Engineer: Which surface of the target does this antibody Fv cover?

Analyst: A largely helical face of a helix-turn-helix transcriptional regulator from Weissella confusa, where aromatic and basic side chains lie beside adjoining loops. Every structure and binding outcome here is computed, and none is measured.

Engineer: The target sequence is: MGLRELRKARRLTQRQVADRLGIPQNTLSRYESGKRNAVDFAHVYKLSKFYNVAPGEINPKYSDLEGK

The starting binder is: VH: EVQLVESGPALVKPTQTLTLTCSFSGFSLTTSYETISWIRQPPGKALEWLALIFWTRSFDYITYSSSLKTRLTISKDTSKSQVVLTMTNMDPVDTATYYCARDYFDPENQGFGFDLWGRGTLVTVSS VL: QPVLTQPPSASGTPGQRVTISCSGSSSKIDLLFISWYQQVPGTAPKLLIYGNNNRPSGVPDRFSGSKSATSASLAISGLQSEDEADYYCAAEDLSLTTPLVFGGGTKLTVL

Co-folded model of the target and the binder:
């Protein structure tokens, strides 16, 4: 499930999530559209915690493939 | 038999640097969704979070309590299955039990929590 | 950094239901992930509830968590003498650099 779907499932606007996480709204929009991967790990960590999903679901670079 | 064990000095003099070690057994430190934190508790007082470290094979992510960050350093030694906390310029108000704890992500329920704690080590700072 | 407020004490008799509240002073609780910890004096804290309302394996189902827009609650039903302990809520406020905070704790006495 993508970032946009996670946000919409909670019935939140991009502004609400951006404000809650201290992430610029246009940065969040680019993460959701796929125009940019979330490479700043502070953002990956915050999104992982906020949506309650593993960091690898935010950005596959941070997947723990060794745990498979 | 998953365990965390804190070790370090029981007594430290004011101004000295405290070094604490958190040793792991029974689980791997390679997962990208586990975090190790240090948390302290002064006698009879509330828990206070100090620092966390999270790592992947590529890099480490570290954050500190903002009020204490100039005094704290956290690092890892994966070859020894250890995380180390250093706290400079100790003062009697820093007397506390120091815990390390794992913040484990539960993929089935998709939640985080400190599900594993060490038993704690009491550090007394006495002039 | 948000302050989590808990009552300093709570009490009940065996078999009763007791609730312990946790309220935020600077952030809406409804956007936080709340966890609850039990600490028997002289021991390390033990996780009771994570992600607002999930129980880890081995925690009895008489422990439950809930959250509203302004507060979180830990409920203990069928109160037992071994439930006498300190209880802490914890939260993450992800808008902050240091996102993690504990409440001040509640001492539960079983009468």
């Amino acid at each position: 499930m993508g970032l946009r779907e996670l946000r919409k499932a909670r019935r939140l606007t991009q502004r609400q999530v951006a404000d809650r996480l201290g992430i610029p709204q246009n940065t969040l929009s680019r993460y959701e559209s796929g125009k940019r991967n979330a490479v700043d790990f502070a953002h990956v960590y915050k999104l992982s915690k906020f949506y309650n999903v593993a960091p690898g679901e935010i950005n596959p670079k941070y997947s723990d493939l060794e745990g498979k | 038999e998953v365990q965390l064990v804190e070790s370090g000095p029981a007594l430290v003099k004011p101004t000295q640097t405290l070094t604490l070690t958190c040793s792991f057994s029974g689980f791997s430190l390679t997962t990208s969704y586990e975090t190790i934190s240090w948390i302290r508790q002064p006698p009879g007082k509330a828990l206070e979070w100090l620092a966390l470290i999270f790592w992947t094979r590529s890099f480490d992510y570290i954050t500190y309590s903002s009020s204490l960050k100039t005094r704290l350093t956290i690092s890892k030694d994966t070859s020894k299955s250890q995380v180390v906390l250093t706290m400079t310029n100790m003062d009697p108000v820093d007397t506390a039990t120091y815990y390390c704890a794992r913040d484990y992500f539960d993929p089935e329920n998709q939640g985080f929590g400190f599900d594993l704690w060490g038993r704690g080590t009491l550090v007394t700072v006495s002039s | 950094q948000p302050v989590l407020t808990q009552p300093p004490s709570a009490s009940g008799t065996p078999g009763q239901r007791v609730t312990i509240s946790c309220s935020g002073s600077s952030s809406k609780i409804d956007l936080l992930f709340i966890s609850w910890y039990q600490q028997v004096p002289g021991t390390a804290p033990k996780l009771l509830i994570y992600g607002n309302n999930n129980r880890p394996s081995g925690v009895p189902d008489r422990f439950s968590g809930s959250k509203s827009a302004t507060s979180a609650s830990l409920a203990i039903s069928g109160l037992q003498s071994e439930d006498e302990a300190d209880y802490y809520c914890a939260a993450e406020d992800l808008s902050l650099t240091t996102p993690l905070v504990f409440g001040g704790g509640t001492k539960l006495t079983v009468l």

Numbering runs sequentially along each chain, without an antibody scheme. Binder residues are marked heavy or light, and all others are the target's. Mutating light leucine 31 to arginine would impair recognition. True?

Analyst: Not true; predicted recognition improves, and this candidate becomes the baseline. Light Leu31 rests against target Arg20 and makes a backbone hydrogen bond to it. Arginine keeps the packing, loses the bond and brings two positive charges together, so the contacts don't explain the gain.

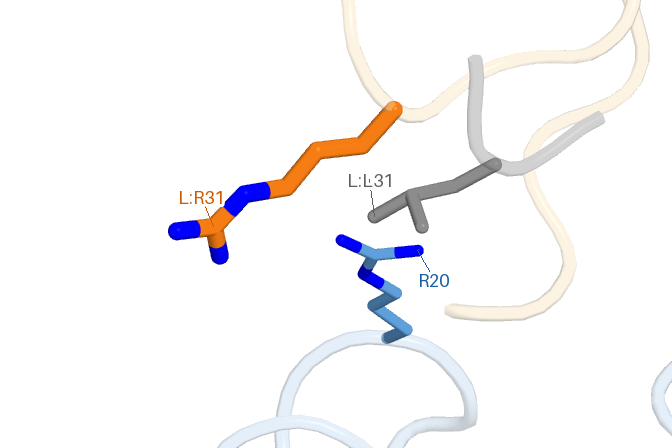
Light leucine 31 to arginine beside target Arg20, with the old side chain gray, the new one orange and the target blue. Throughout, dashed lines are the polar contacts of just the one model drawn; the text follows the consensus of the predictions, so the two can differ.

Engineer: Do heavy threonine 30 to arginine and heavy leucine 52 to lysine improve complementarity?

Analyst: No, predicted binding worsens sharply. Heavy Thr30 has no stable contact, heavy Leu52 grazes target Tyr45, and the candidate cannot be placed reliably. Burying lysine's charge beside that ring may be costly, but either mutation could be responsible.

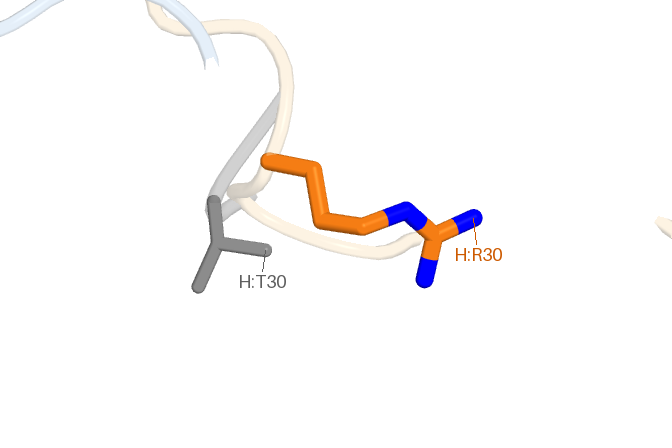
Heavy threonine 30 to arginine, overlaid on the baseline pose, with no target residue close enough to draw.

Engineer: What happens to binding with light leucine 94 to tryptophan?

Analyst: It is predicted to go down. The leucine nestles against target Leu21, Lys49 and Phe50. Tryptophan keeps the backbone bond to Lys46 but trades Phe50 for Tyr45. Light Glu92 also stops packing against Lys49, and heavy Asn109 loses its backbone bond to Asn52. The larger ring may unsettle the fit.

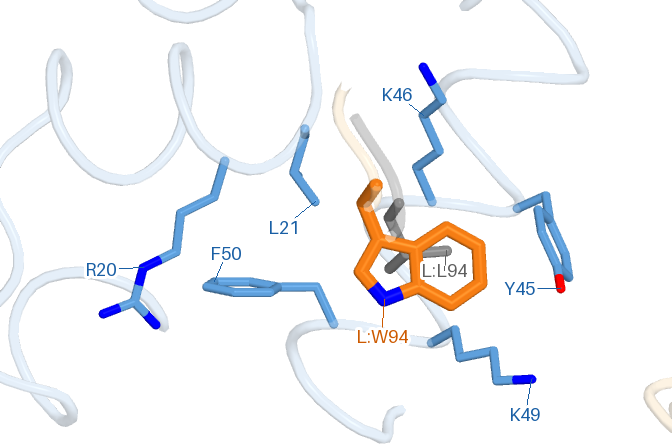
Light leucine 94 to tryptophan among target Arg20, Leu21, Tyr45, Lys46, Lys49 and Phe50.

Engineer: What is the expected affinity change for light arginine 31 to aspartate with light aspartate 93 to tryptophan?

Analyst: A large predicted decrease. Light Arg31 leans on target Arg20, which light Asp93 just brushes. An acid near Arg20 sounds attractive, but this pair yields no dependable pose, leaving the cause unresolved.

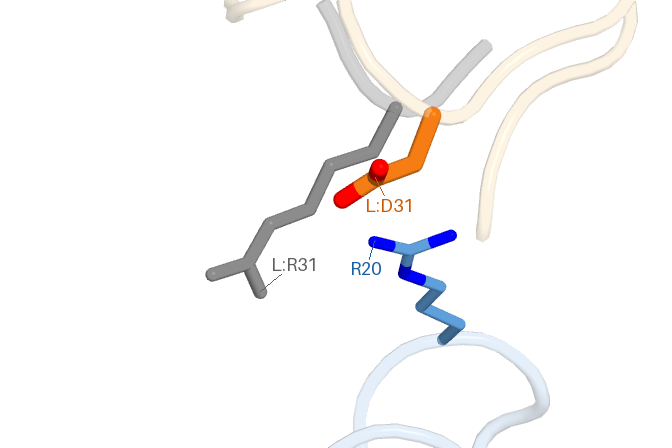
Light arginine 31 to aspartate near target Arg20, overlaid on the baseline pose.

Engineer: Would heavy threonine 30 to proline with heavy asparagine 109 to glutamate compromise the hold?

Analyst: Unlikely; the modelled hold stays about the same, and the baseline stands. Heavy position 30 still has no lasting contact. Heavy Glu109 only skims target Asn52, where asparagine makes a backbone hydrogen bond, so that bond seems dispensable.

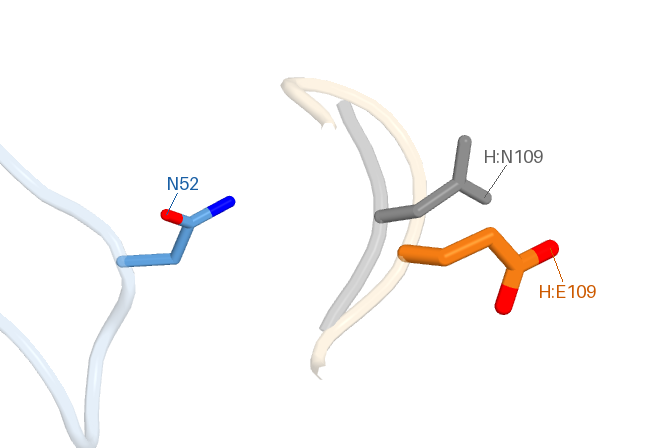
Heavy asparagine 109 to glutamate beside target Asn52.

Engineer: Quick question: do heavy tyrosine 61 to methionine and light aspartate 93 to glycine make it bind better?

Analyst: No, it is predicted to bind far worse. Heavy Tyr61 spans target Phe41, Ala42 and Tyr45, while light Asp93 hardly reaches Arg20. No trustworthy pose emerges afterward. Losing the flat ring could hurt, as could loosening the light loop with glycine.

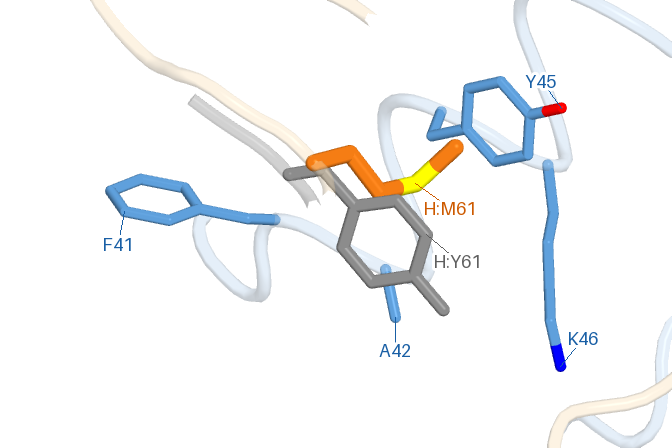
Heavy tyrosine 61 to methionine, overlaid on the baseline pose, with target Phe41, Ala42, Tyr45 and Lys46.

Engineer: Heavy tyrosine 33 to tryptophan with heavy tyrosine 61 to arginine would impair recognition. True?

Analyst: True, predicted recognition is severely impaired. Heavy Tyr33 lies against target Ala54 and Pro55, and heavy Tyr61 covers the patch around Phe41. The new placement is uncertain, but extra bulk at the first site or charge at the second may suit these largely nonpolar surfaces poorly.

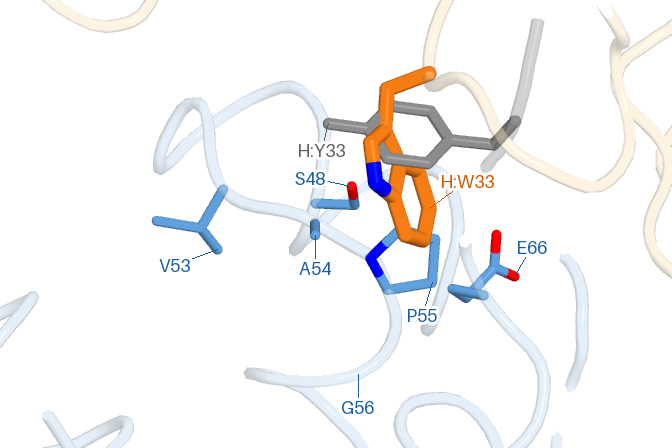
Heavy tyrosine 33 to tryptophan, overlaid on the baseline pose, with target Ser48, Val53, Ala54, Pro55, Gly56 and Glu66.

Engineer: Do heavy threonine 30 to aspartate and heavy leucine 52 to phenylalanine improve complementarity?

Analyst: Yes, predicted binding improves, and both join the baseline. Heavy Phe52 packs against target Tyr45, which leucine only grazes, plausibly because a ring offers more surface. Heavy Asp30 has no steady partner. Elsewhere, heavy Tyr33 reaches Leu65, heavy Arg57 bonds to the Asp64 backbone and heavy Gln110 meets Asn52. Packing is lost between heavy Thr56 and Pro55, and between light Glu92 and Lys49.

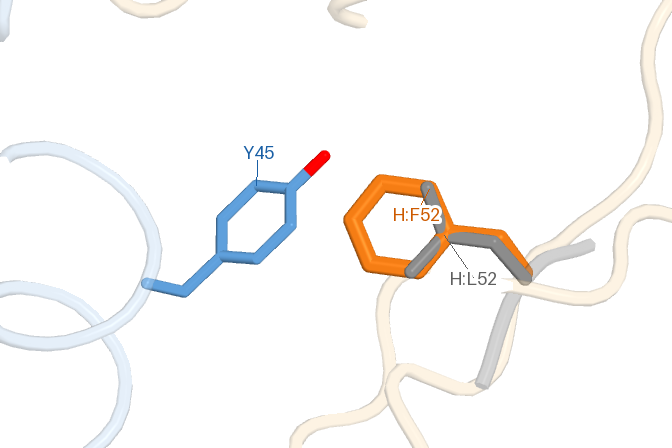
Heavy leucine 52 to phenylalanine beside target Tyr45.

Engineer: What happens with heavy aspartate 30 to serine?

Analyst: Predicted binding stays put, so the baseline keeps aspartate. Neither residue engages the target steadily, although the new contacts of heavy Tyr33 and heavy Arg57 disappear. Aspartate thus seems unnecessary, which points indirectly to heavy Phe52 for the preceding gain.

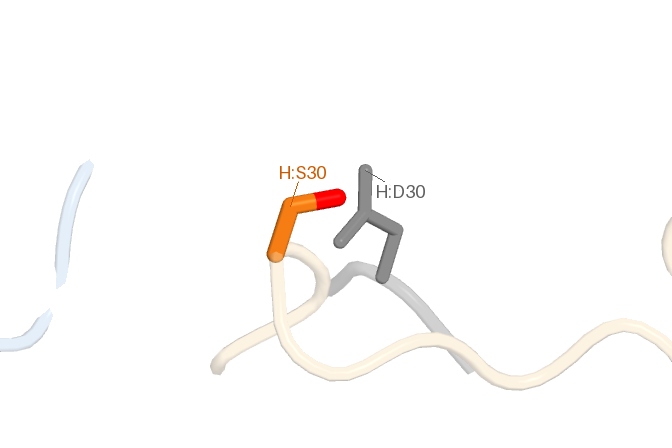
Heavy aspartate 30 to serine, with no target residue close enough to draw.

Engineer: What affinity change is expected from heavy aspartate 103 to phenylalanine with heavy proline 107 to isoleucine?

Analyst: A steep computed decrease. Heavy Asp103 forms a salt bridge with target Lys49, and heavy Pro107 lightly touches Asn52 and Lys68. The candidate has no convincing pose. Removing the lysine's charge partner is a plausible cause, though the mutations aren't separated.

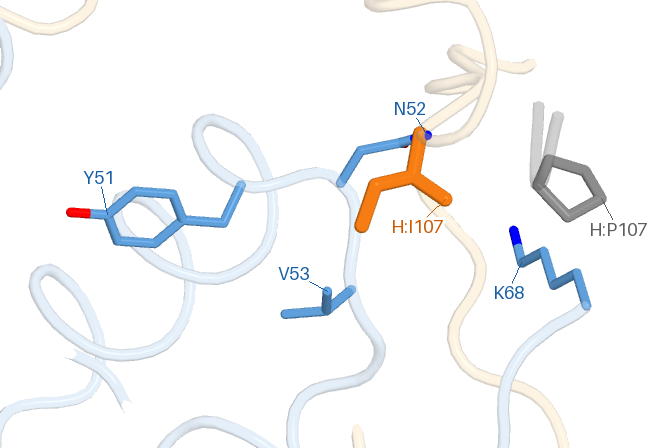
Heavy proline 107 to isoleucine, overlaid on the baseline pose, with target Tyr51, Asn52, Val53 and Lys68.

Engineer: Would heavy serine 58 to methionine with heavy proline 107 to tryptophan compromise the hold?

Analyst: Unlikely; the modelled hold tightens, and both enter the baseline. Heavy Met58 keeps serine's contact with target Tyr62 and extends to Leu65, a natural partner for a long nonpolar chain. Heavy Trp107 replaces proline's glancing contacts with a backbone hydrogen bond to Asn52, while heavy Gln110 stops packing there. Either mutation, or both, may supply the gain.

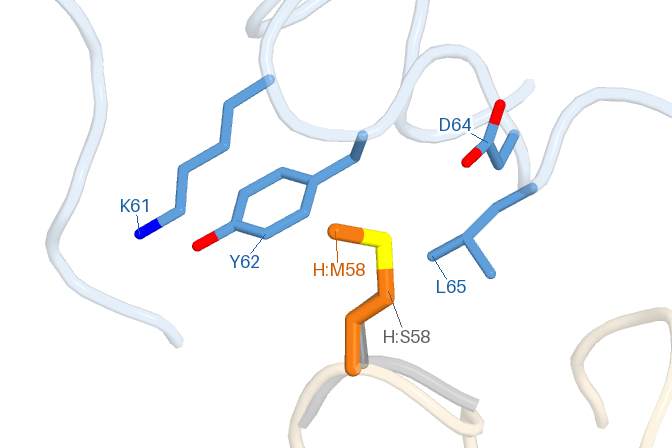
Heavy serine 58 to methionine near target Lys61, Tyr62, Asp64 and Leu65.

Engineer: Do heavy threonine 56 to proline and heavy phenylalanine 59 to tyrosine make it bind better?

Analyst: No, computed binding is much worse. Heavy position 56 shifts from target Leu65 to Phe41, and heavy position 59 keeps Phe41 but loses Val44 and Tyr62. Heavy Met58 loses both partners, and heavy Glu34 its salt bridge to Lys68. New light chain packing against Tyr45 and Phe50 apparently cannot compensate. Proline may reshape the loop, or the added hydroxyl may fit poorly.

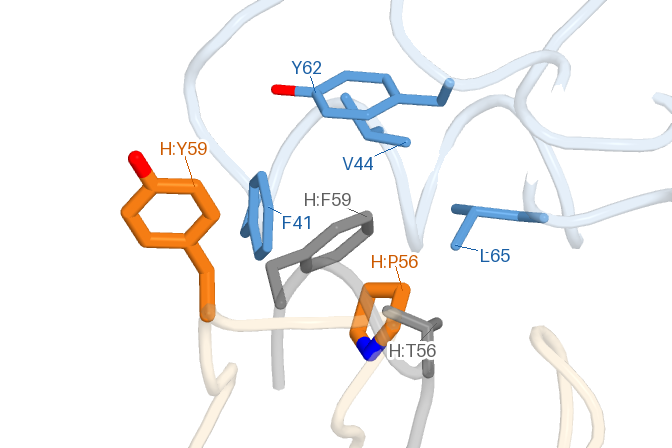
Heavy threonine 56 to proline and phenylalanine 59 to tyrosine, with target Phe41, Val44, Tyr62 and Leu65.

Engineer: Heavy phenylalanine 105 to tyrosine with heavy glycine 111 to arginine would impair recognition. True?

Analyst: True, and the predicted loss is large. Heavy Phe105 lies across target Tyr45, Ser48 and Lys49. Tyrosine keeps Lys49 and hydrogen bonds to Asn52 and the Ser48 backbone, but leaves Tyr45. Heavy Arg111, like glycine, scarcely meets Lys49. Heavy Tyr33 and heavy Thr56 lose Leu65, and the Lys68 salt bridge breaks. The added hydrogen bonds seem a poor trade for those contacts.

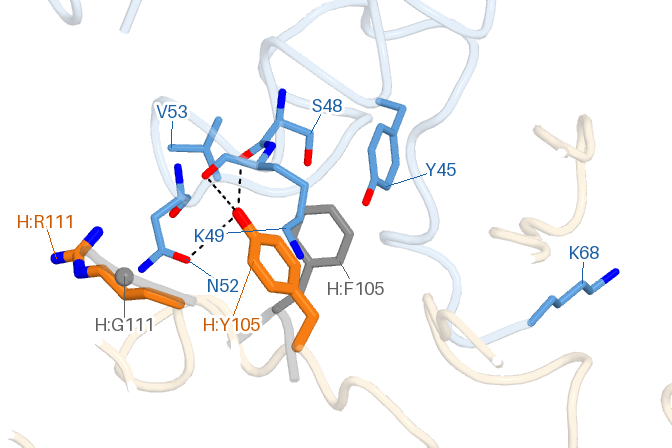
Heavy phenylalanine 105 to tyrosine and glycine 111 to arginine, with target Tyr45, Ser48, Lys49, Asn52, Val53 and Lys68.

Engineer: Do heavy threonine 56 to leucine and heavy tyrosine 61 to phenylalanine improve complementarity?

Analyst: No, predicted binding worsens greatly. In the baseline, heavy Thr56 meets target Leu65 and heavy Tyr61 covers Phe41, Ala42 and Tyr45. The candidate keeps a ring yet has no reliable placement, so contacts cannot say whether leucine's bulk or the missing hydroxyl matters.

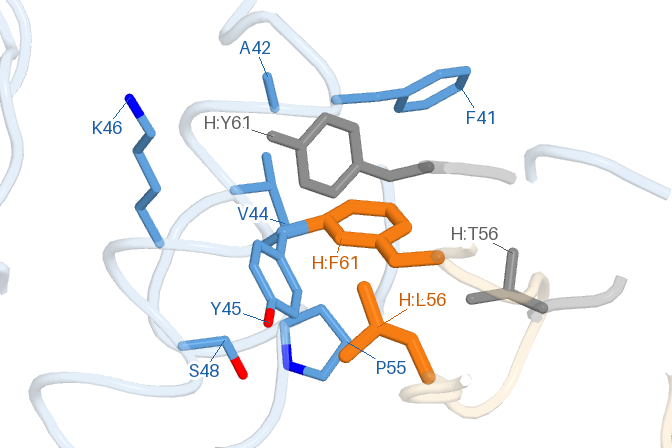
Heavy threonine 56 to leucine and tyrosine 61 to phenylalanine, with target residues including Phe41, Ala42, Tyr45 and Pro55.

Engineer: What happens with light serine 95 to isoleucine?

Analyst: Predicted binding falls a long way. Light Ser95 bonds backbone to backbone with target Arg20, and with isoleucine the pose becomes uncertain. A bulky, branched side chain may crowd this spot or disturb the loop shape that bond needs.

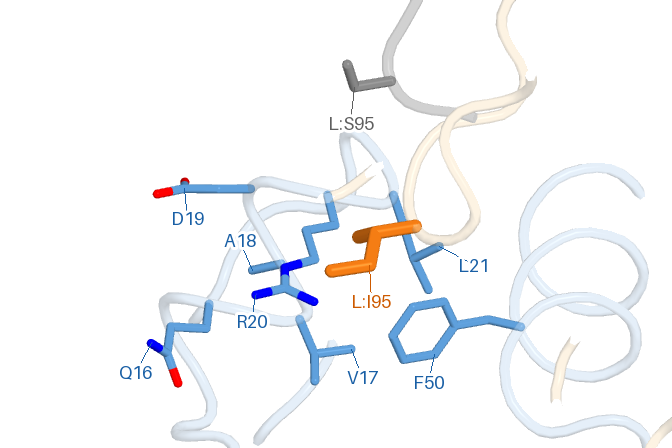
Light serine 95 to isoleucine, overlaid on the baseline pose, with target Gln16 through Leu21 and Phe50.

Engineer: Which design comes out best overall?

Analyst: The one carrying light Arg31 and heavy Asp30, Phe52, Met58 and Trp107. Its predicted binding is far better than the starting binder's, with moderate confidence in the interface.

Its sequence is: VH: EVQLVESGPALVKPTQTLTLTCSFSGFSLDTSYETISWIRQPPGKALEWLAFIFWTRMFDYITYSSSLKTRLTISKDTSKSQVVLTMTNMDPVDTATYYCARDYFDWENQGFGFDLWGRGTLVTVSS VL: QPVLTQPPSASGTPGQRVTISCSGSSSKIDRLFISWYQQVPGTAPKLLIYGNNNRPSGVPDRFSGSKSATSASLAISGLQSEDEADYYCAAEDLSLTTPLVFGGGTKLTVL

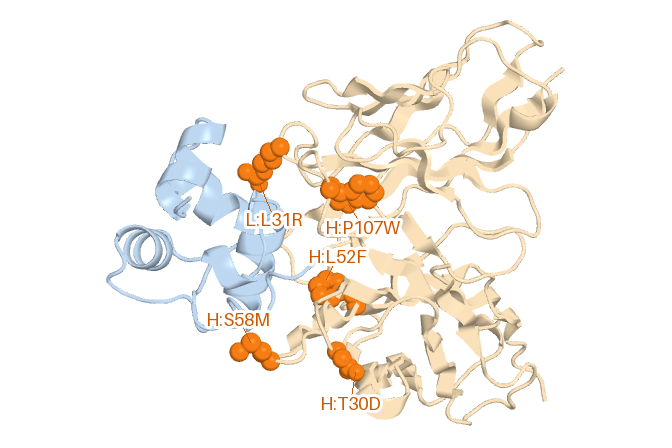
The whole final complex, with the target pale blue, the binder pale orange and side chains that differ from the start as orange spheres.

Engineer: So what does this target want from a binder?

Analyst: The predictions favor aromatic rings over the helix bearing target Phe41 and Tyr45, supplied by heavy Phe52, Phe54, Phe59, Tyr61 and Phe105. They also favor packing around target Leu65 from heavy Tyr33, Thr56 and Met58. Opposite charges complete the site: heavy Asp103 and light Glu92 pair with Lys49, heavy Glu34 with Lys68, and heavy Arg57 with Asp64. Heavy Trp107 adds a backbone bond to Asn52. On the light chain, the preferences are arginine at 31, leucine at 94 and a small serine at 95.

The predictions argue most directly against extra bulk at light 94 and 95. Every candidate that replaces heavy Thr56, Tyr61 or Asp103 also fares much worse, though always alongside a second mutation, so those warnings are less certain.